# A nanobody against a DUF433 domain-containing protein: substitutions across the interface

## The starting design and how it sits

The target was a DUF433 domain-containing protein from candidate division MSBL1; the binder was a nanobody. Every verdict on binding below rests on a computed interface, and the structures are models too; nothing was measured.

Target sequence: MSEVKGKGSKIVKNEEVLGGKPRIEGTRIGVVDIVELYSELDYHPERIATELDLRIEQVFSALQYFYEHPNEIREEMKKRRNCSKNG

Starting nanobody: QVQLVESGGGLVQAGGTLKLSCAASGSISSFNIMAWYRQAPGKQRELVASILASGITVYADSVKGRFTISKDNAENTLYLRMNSLKPEDTAVYYCKAISPFININLDYWGQGTQVTVSS

The two are predicted to dock like this:
Amino acid sequence: MSEVKGKGSKIVKNEEVLGGKPRIEGTRIGVVDIVELYSELDYHPERIATELDLRIEQVFSALQYFYEHPNEIREEMKKRRNCSKNG
Amino acid sequence: QVQLVESGGGLVQAGGTLKLSCAASGSISSFNIMAWYRQAPGKQRELVASILASGITVYADSVKGRFTISKDNAENTLYLRMNSLKPEDTAVYYCKAISPFININLDYWGQGTQVTVSS
């Protein structure tokens, strides 16, 4: 069996990385990070790629994951808000 | 309702340093994103630096290596440390806090603090 690693644009989940949250393979960059930059800060995908040292296809894979699993990502964003509440 | 109040602006010589603070009067835990923007006279407001809940920071090209964004959740305060200031950095600096809900306008802005860099 060959080990599948370094495809570069896949979205993966591993419990030991980001608590199993969806992320870009080979990085610690979560789908939520991409969605927040794109949707909330209005960063163009090429700018996100440059700023985070990603290939453009990695950024689009994260956005595609969001559009395919919007409730999962929205719930993750809500949890981040609650966990960061520290007045 | 959260109020954001910026401080730390002022007049400084080129090459100098300033540290801006943005104090929140309510809970900042409802925000996934906090950011600094600036607006120079006659120009559009532009994003300077942002910090995500994950700790990821992003900077405008014009300030990379000179500015550092950070936050202190216990003090409900966002910071911008500004080194090697240039006259081109002269602007009103605004703090912004962003709710993570897509396509809704839940942005909170401070009133701004003036930074003036003399040559």

In the starting model, all three CDRs met a surface of helices and loops. In CDR1, the side chain of Asn32 hydrogen-bonded to target Glu36 and to the backbone of target Met77 and Arg81, while Ile33 packed against target Glu36, Glu40 and Leu41. In CDR2, Leu52 lay on target Asp33 and Leu37, Ser54 hydrogen-bonded to target Asp33 and Arg80, and Val58 met target Leu37, Tyr43 and Glu51. Ile98, Pro100 and Phe101 of CDR3 covered target Glu40, Leu41, Met77 and Arg81. At the framework edge, Lys64 formed a salt bridge with target Glu51.

## CDR1 and CDR2 over the helices

The first step placed tyrosine in place of Phe31 in CDR1 and isoleucine in place of Leu52 in CDR2. The pair is predicted to be neutral, and the starting design was kept. Ile52 held the same packing on target Asp33 and Leu37, probably because it is as nonpolar as leucine and similar in size. Phe31 had only grazed target Arg81, and Tyr31 made no lasting contact.

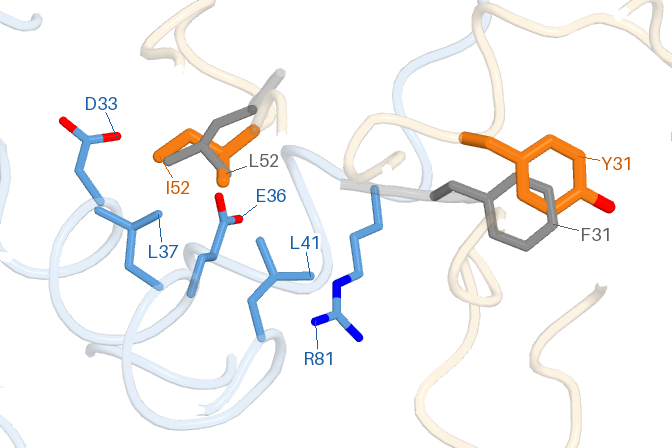
Close-up of isoleucine in place of Leu52 and tyrosine in place of Phe31, with the old side chains gray, the new ones orange and target residues including Asp33, Leu37 and Arg81 blue. Dashes in these pictures mark polar contacts in a single prediction; the text counts only contacts that most of the models share.

Isoleucine then replaced Ser50, at the start of CDR2. This substitution is predicted to be strongly deleterious, so it was dropped. Ser50 had lightly touched target Leu41 and Tyr43; with Ile50 the model no longer settled on a trustworthy arrangement. The likely problem is size, since isoleucine is much bulkier than serine.

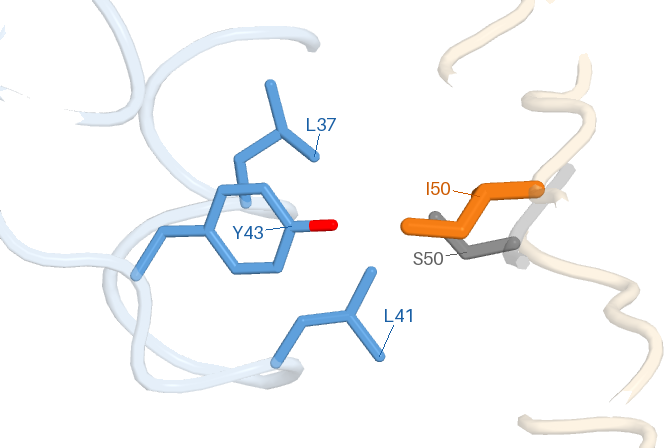
Close-up of isoleucine in place of Ser50, with target Leu37, Leu41 and Tyr43.

Four CDR2 substitutions came next: phenylalanine in place of Leu52, glycine in place of Ser54, phenylalanine in place of Ile56 and glycine in place of Tyr59. Together they are predicted to be strongly deleterious, and the starting design remained the best design so far. No reliable pose was left to inspect. Gly54 has no side chain with which to replace serine's hydrogen bonds to target Asp33 and Arg80, which may have contributed, but the four effects cannot be separated.

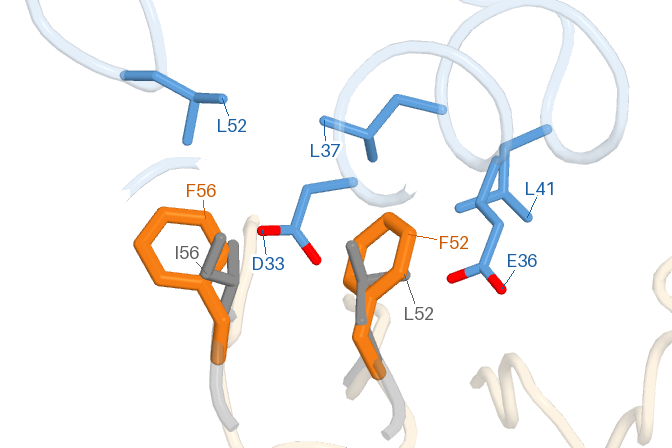
Close-up of phenylalanine in place of Leu52 and Ile56, laid onto the earlier design's pose, with target residues including Asp33 and Leu37.

Another step combined glycine in place of Ser30, methionine in place of Phe31, phenylalanine in place of Asn32 and aspartate in place of Ser50. This set, too, is predicted to be strongly deleterious and was not carried forward. Asn32 had bonded to target Glu36 and to two target backbones; phenylalanine's side chain cannot form such hydrogen bonds, a plausible part of the loss. The other three changes may share the blame.

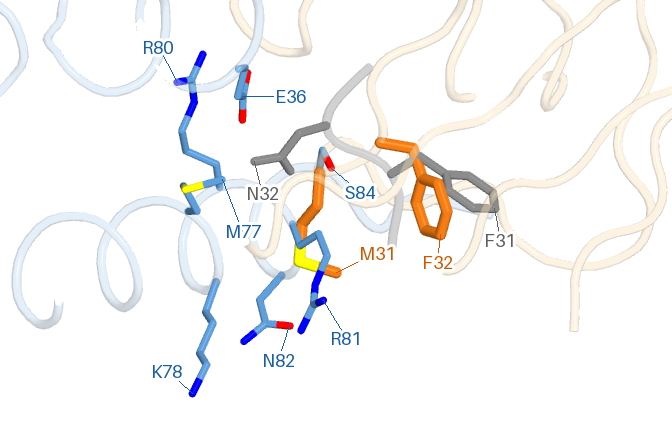
Close-up of phenylalanine in place of Asn32 and methionine in place of Phe31, laid onto the earlier design's pose, with target residues including Glu36, Met77 and Arg81.

## CDR3 around position 100

Here a single substitution put isoleucine in place of Pro100. It is predicted to be beneficial, and the design became the best design so far. Pro100 had packed on target Met77 and Arg81; Ile100 kept Met77 and reached target Glu40 instead of Arg81. Leu47 of the framework also came to rest on target Leu41, although Asn32 lost its bond to the backbone of Arg81. Isoleucine's larger nonpolar side chain probably suits Met77.

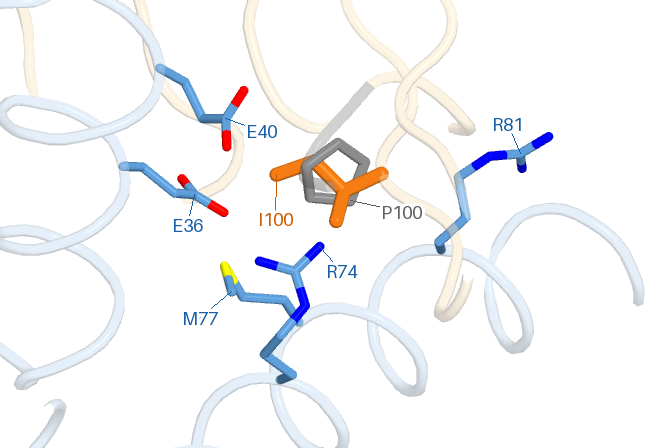
Close-up of isoleucine in place of Pro100, with target residues including Glu40, Met77 and Arg81.

The next step brought tyrosine in place of Ser30, methionine in place of Leu52, proline in place of Ile100 and phenylalanine in place of Ile102. The combination is predicted to be strongly deleterious, and Ile100 stayed. Its contacts could not be read with confidence. The return to proline is unlikely to explain the whole drop, because the starting design carried Pro100 and still had a usable pose. The remaining three cannot be told apart.

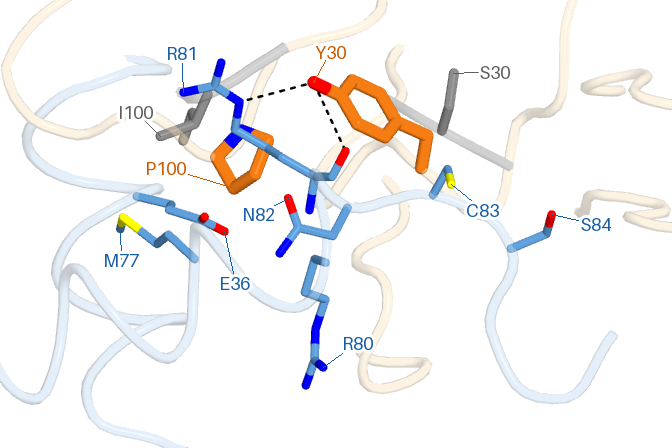
Close-up of proline in place of Ile100 and tyrosine in place of Ser30, with target residues including Met77, Arg81 and Ser84.

Leucine in place of Ser30, histidine in place of Ser54, valine in place of Ile100 and tryptophan in place of Ile102 were tried together. They are predicted to be strongly deleterious, and the best design so far was unchanged. Before, Ser54 had bonded to target Asp33 and Ile102 had packed on target Lys78; afterward no dependable interface remained. Tryptophan's much greater bulk at position 102 is one possible cause among the four.

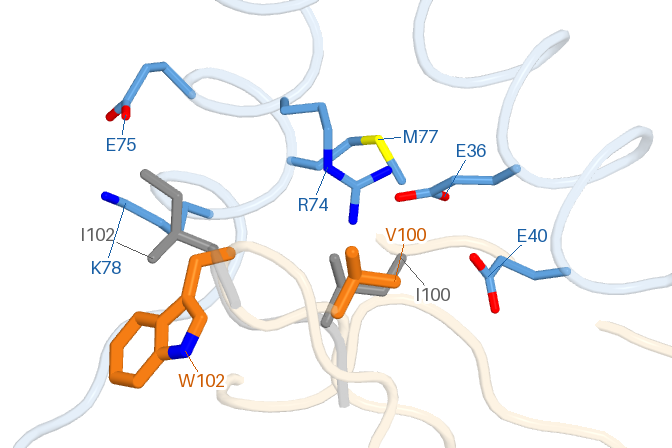
Close-up of valine in place of Ile100 and tryptophan in place of Ile102, with target residues including Glu40, Met77 and Lys78.

## CDR1 and CDR2 at the centre and rim

Glycine in place of Ser30 was paired with leucine in place of Ser50. The pair is predicted to be deleterious, though less severely than the failures before it, and was set aside. Leu50 packed on target Leu37 but gave up serine's hydrogen bond to target Tyr43. Ile33 lost its packing on target Glu36 and Glu40, and Leu47 left target Leu41. Leucine's extra bulk may have disturbed these neighbours; Gly30 made only slight contacts with target Arg80 and Arg81.

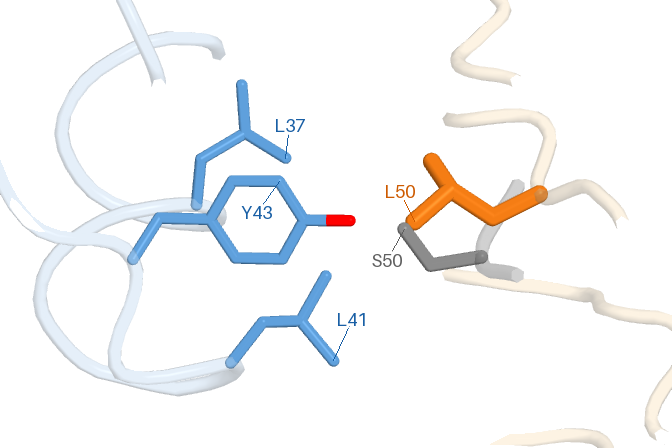
Close-up of leucine in place of Ser50, with target Leu37, Leu41 and Tyr43.

Threonine in place of Ser29 and aspartate in place of Tyr59 followed. They are predicted to be neutral, so the best design so far stood. Two bonds from the binder's backbone disappeared, one from position 29 to target Ser84 and one from position 59 to target Arg47. Asp59 retained only light touches on target Arg47 and Glu51. These rim contacts apparently mattered little.

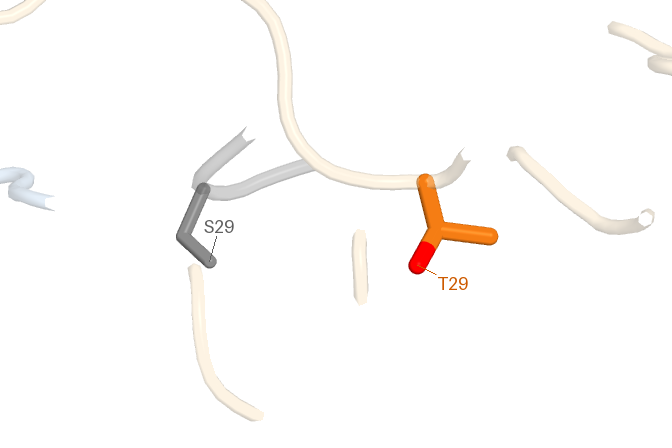
Close-up of threonine in place of Ser29, with the old binder laid onto the new pose and no target residue close enough to be drawn.

Four substitutions then spanned all three loops: tyrosine in place of Asn32, glutamine in place of Ile33, histidine in place of Val58 and glutamate in place of Ile102. They are predicted to be strongly deleterious and were discarded. The model gave no credible placement. Ile33 had packed on target Glu36, Glu40 and Leu41, and Val58 on target Leu37, Tyr43 and Glu51; polar replacements probably fit the leucines there poorly, but no single culprit can be named.

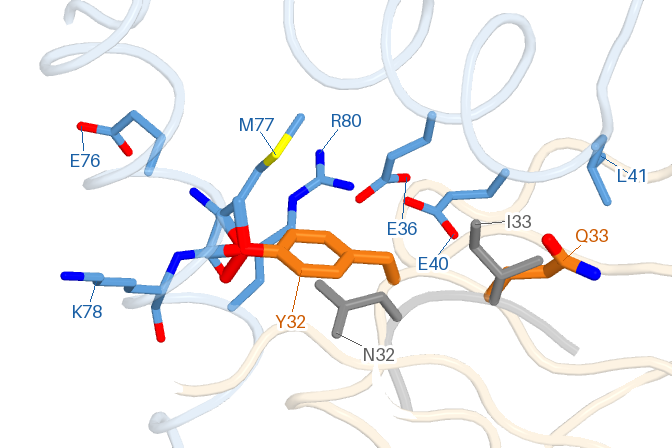
Close-up of tyrosine in place of Asn32 and glutamine in place of Ile33, with target residues including Glu36, Leu41 and Met77.

## CDR1 position 31 and its surroundings

This step set isoleucine in place of Phe31 and leucine in place of Phe101 in CDR3. The pair is predicted to be beneficial and became the best design so far. Phe31 had lacked a steady partner; Ile31 packed on target Cys83 and shared a backbone-to-backbone hydrogen bond with target Asn82. Phe101 had packed on target Arg81, whereas the backbone of Leu101 bonded to target Arg74. Nonpolar Ile31 seems a reasonable match for Cys83, but the gain belongs to both changes.

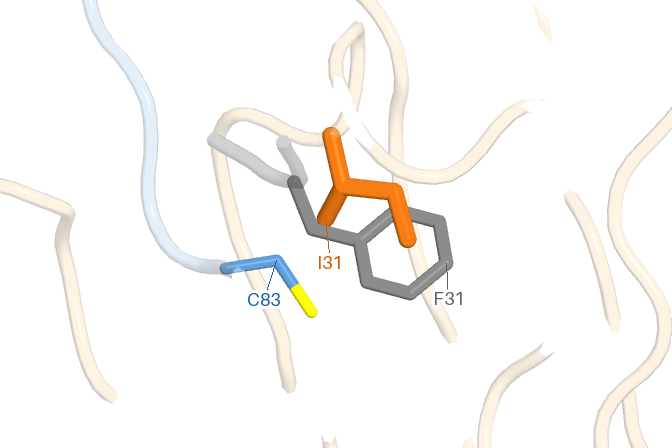
Close-up of isoleucine in place of Phe31, with target Cys83.

Tyrosine in place of Ser50 was joined by histidine in place of Val58. Both together are predicted to be strongly deleterious, and the previous design was retained. Ser50's hydrogen bond to target Tyr43 and Val58's packing on target Leu37, Tyr43 and Glu51 could no longer be traced in a reliable pose. Tyrosine's size at position 50 may be to blame, with histidine's polarity an equally open possibility.

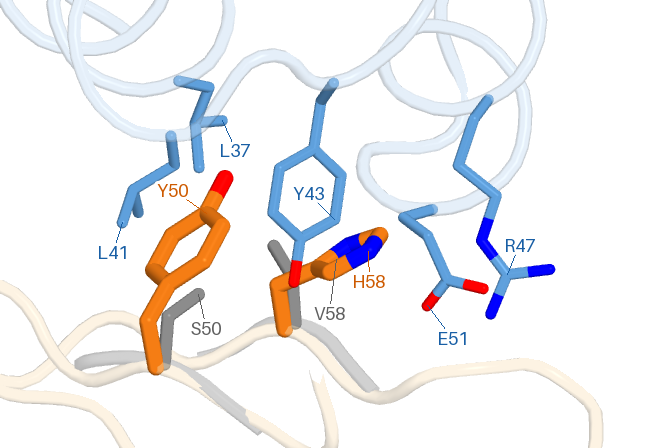
Close-up of histidine in place of Val58 and tyrosine in place of Ser50, laid onto the earlier design's pose, with target residues including Leu37, Tyr43 and Glu51.

Threonine in place of Ser54 and histidine in place of Tyr59 were examined next. The outcome is predicted to be strongly deleterious, and neither was kept. Yet Thr54 preserved the hydrogen bond to target Asp33 and added packing on target Arg80. His59 merely brushed target Arg47 and Glu51, much as Asp59 had done without harm. Ile31 lost its packing on target Cys83, and backbone bonds from Ser29 and Ile51 vanished. These contacts do not account for so large a drop.

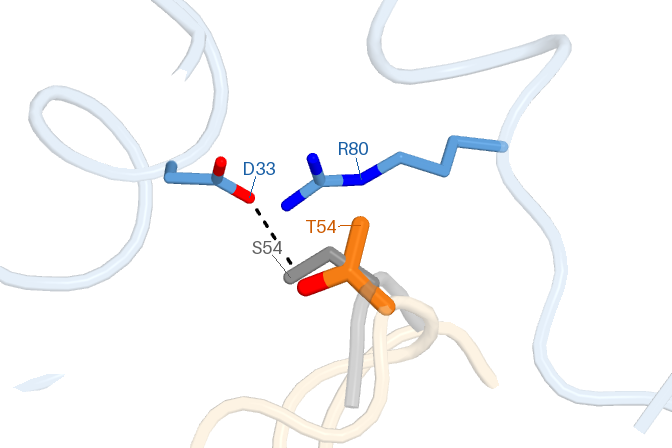
Close-up of threonine in place of Ser54, with target Asp33 and Arg80.

## CDR3 and the polar side of CDR2

Leucine in place of Ile102 was tested alone. It is predicted to be neutral, and Ile102 remained. The packing on target Lys78 gave way to faint contact with target Arg74, Glu75 and Lys78. Exchanging one nonpolar side chain for another of similar size probably changed little.

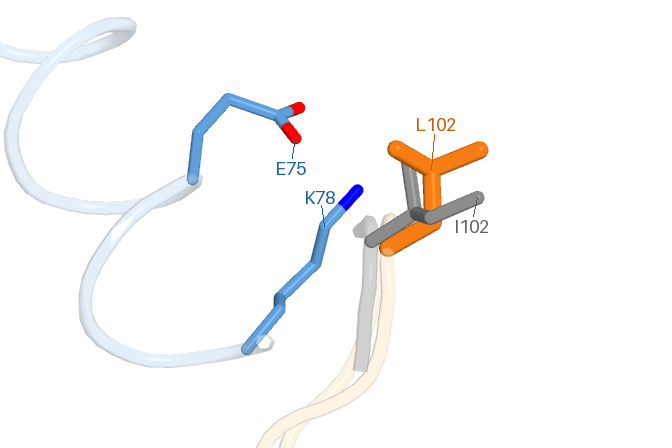
Close-up of leucine in place of Ile102, with target Glu75 and Lys78.

The same leucine returned alongside serine in place of Ala53, valine in place of Ile100 and serine in place of Asn105. This set is predicted to be beneficial, and all four entered the best design so far. Ala53 had packed on target Arg80, Arg81 and Asn82; Ser53 bonded to target Glu36 through backbone and side chain, and to Arg80 through its side chain. Val100 kept target Glu40 and Met77, and Ser105 kept its bond to Glu40 but not to Arg74. Serine's polarity plausibly suits the charged pair at position 53, though credit cannot be divided.

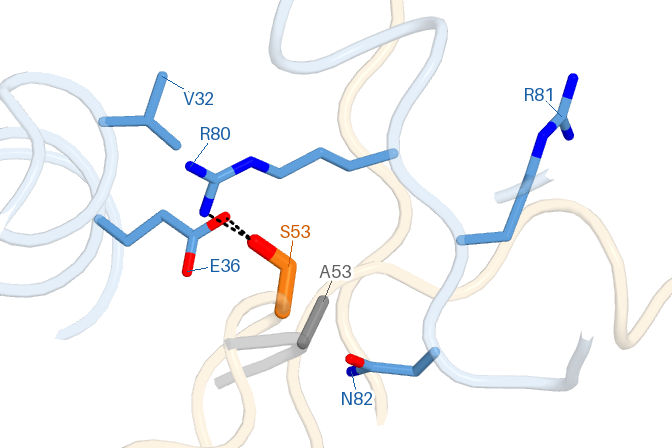
Close-up of serine in place of Ala53, with target residues including Glu36, Arg80 and Asn82.

## CDR1 and the core contacts

Threonine in place of Ser29 was now tried by itself. It is predicted to be neutral, so Ser29 stayed. Serine had skimmed target Arg81 and Cys83, and threonine skimmed only Arg81. Both are small and polar, and neither had much to lose here.

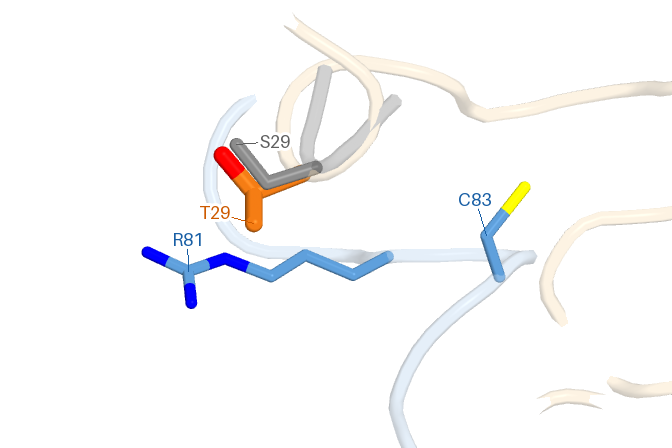
Close-up of threonine in place of Ser29, with target Arg81 and Cys83.

Tryptophan in place of Asn32 and histidine in place of Ile98 formed another pair. It is predicted to be strongly deleterious and was rejected. Asn32 had bonded to the backbone of target Met77, and Ile98 had packed on target Glu40; neither contact could be followed afterward. Tryptophan is far larger than asparagine, a likely handicap, but histidine's share is unknown.

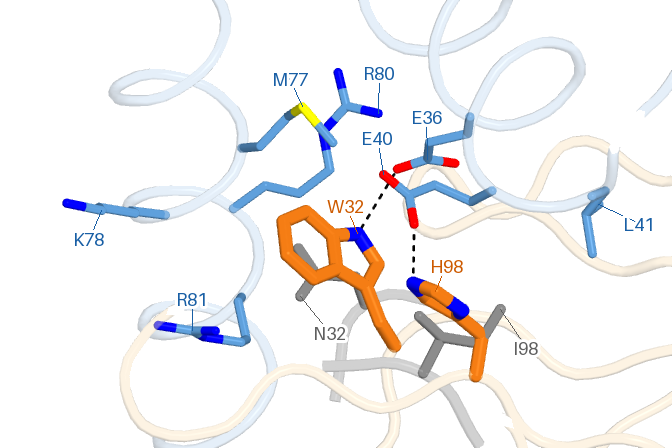
Close-up of tryptophan in place of Asn32 and histidine in place of Ile98, with target residues including Glu40, Met77 and Arg81.

Phenylalanine in place of Ile33 is predicted to be neutral, and isoleucine was retained. Phe33 packed on the same target residues, Glu36, Glu40 and Leu41, which suggests that a nonpolar side chain of either shape can serve. Leu47 regained target Leu41 and Val58 regained Leu37, while binder Asp107 came near the like-charged target Glu40.

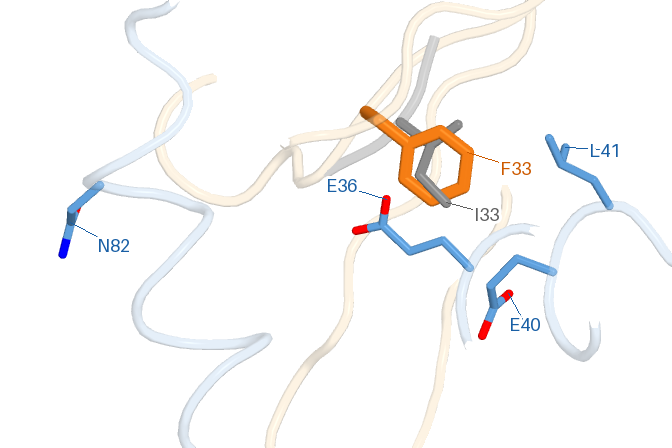
Close-up of phenylalanine in place of Ile33, with target residues including Glu36, Glu40 and Leu41.

Arginine in place of Ser50 is predicted to be strongly deleterious, and serine was kept. Ser50 had only lightly touched target Leu41, yet with Arg50 no trustworthy pose survived. Arginine's length probably made it a poor fit for a place occupied by so small a residue.

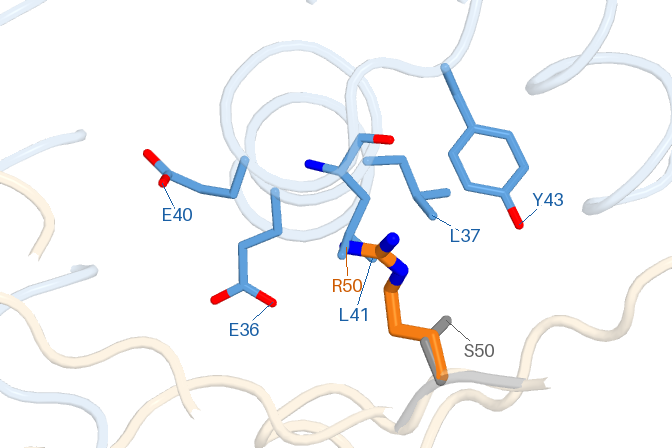
Close-up of arginine in place of Ser50, laid onto the earlier design's pose, with target residues including Glu36, Leu41 and Tyr43.

## The final design

The overall best was the design that gained Ser53, Val100, Leu102 and Ser105 on top of the earlier Ile31 and Leu101. It is predicted to be far better than the starting design, with a confidently modelled interface.

Final nanobody: QVQLVESGGGLVQAGGTLKLSCAASGSISSINIMAWYRQAPGKQRELVASILSSGITVYADSVKGRFTISKDNAENTLYLRMNSLKPEDTAVYYCKAISVLLNISLDYWGQGTQVTVSS

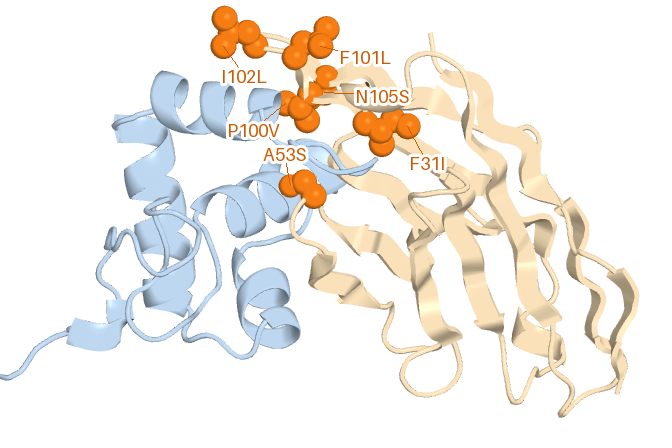
The whole final complex, with the target pale blue, the binder pale orange and the side chains that differ from the start shown as orange spheres.

## What this target wants from a binder

The predictions favor a small serine at position 50: isoleucine and arginine each failed alone, and leucine, tyrosine and aspartate failed in combinations. They favor asparagine at 32, bonding to the backbone of target Met77; phenylalanine, tyrosine and tryptophan all appeared in failed sets, though never alone. Position 33 calls for a nonpolar side chain against target Glu36, Glu40 and Leu41, with isoleucine and phenylalanine equivalent.

Leu52 and Val58 supply nonpolar contact around target Asp33, Leu37, Tyr43 and Glu51, and isoleucine at 52 appeared tolerable. At position 100, isoleucine was better than proline, and valine worked within the final set, facing target Met77. Ser53 and Ser54 offer small polar groups to target Glu36, Arg80 and Asp33, while Lys64 answers the negative charge of Glu51. Ile31 and Ser105 also belong to the favored set, but their separate contributions remain unresolved.

Position 29 tolerates threonine, and 102 accepts leucine; larger or charged residues at 102 occurred only in failed combinations. The clearest thing to avoid is bulk at position 50. More cautiously, the predictions advise against aromatic residues at 32 and polar replacements at 33 or 58.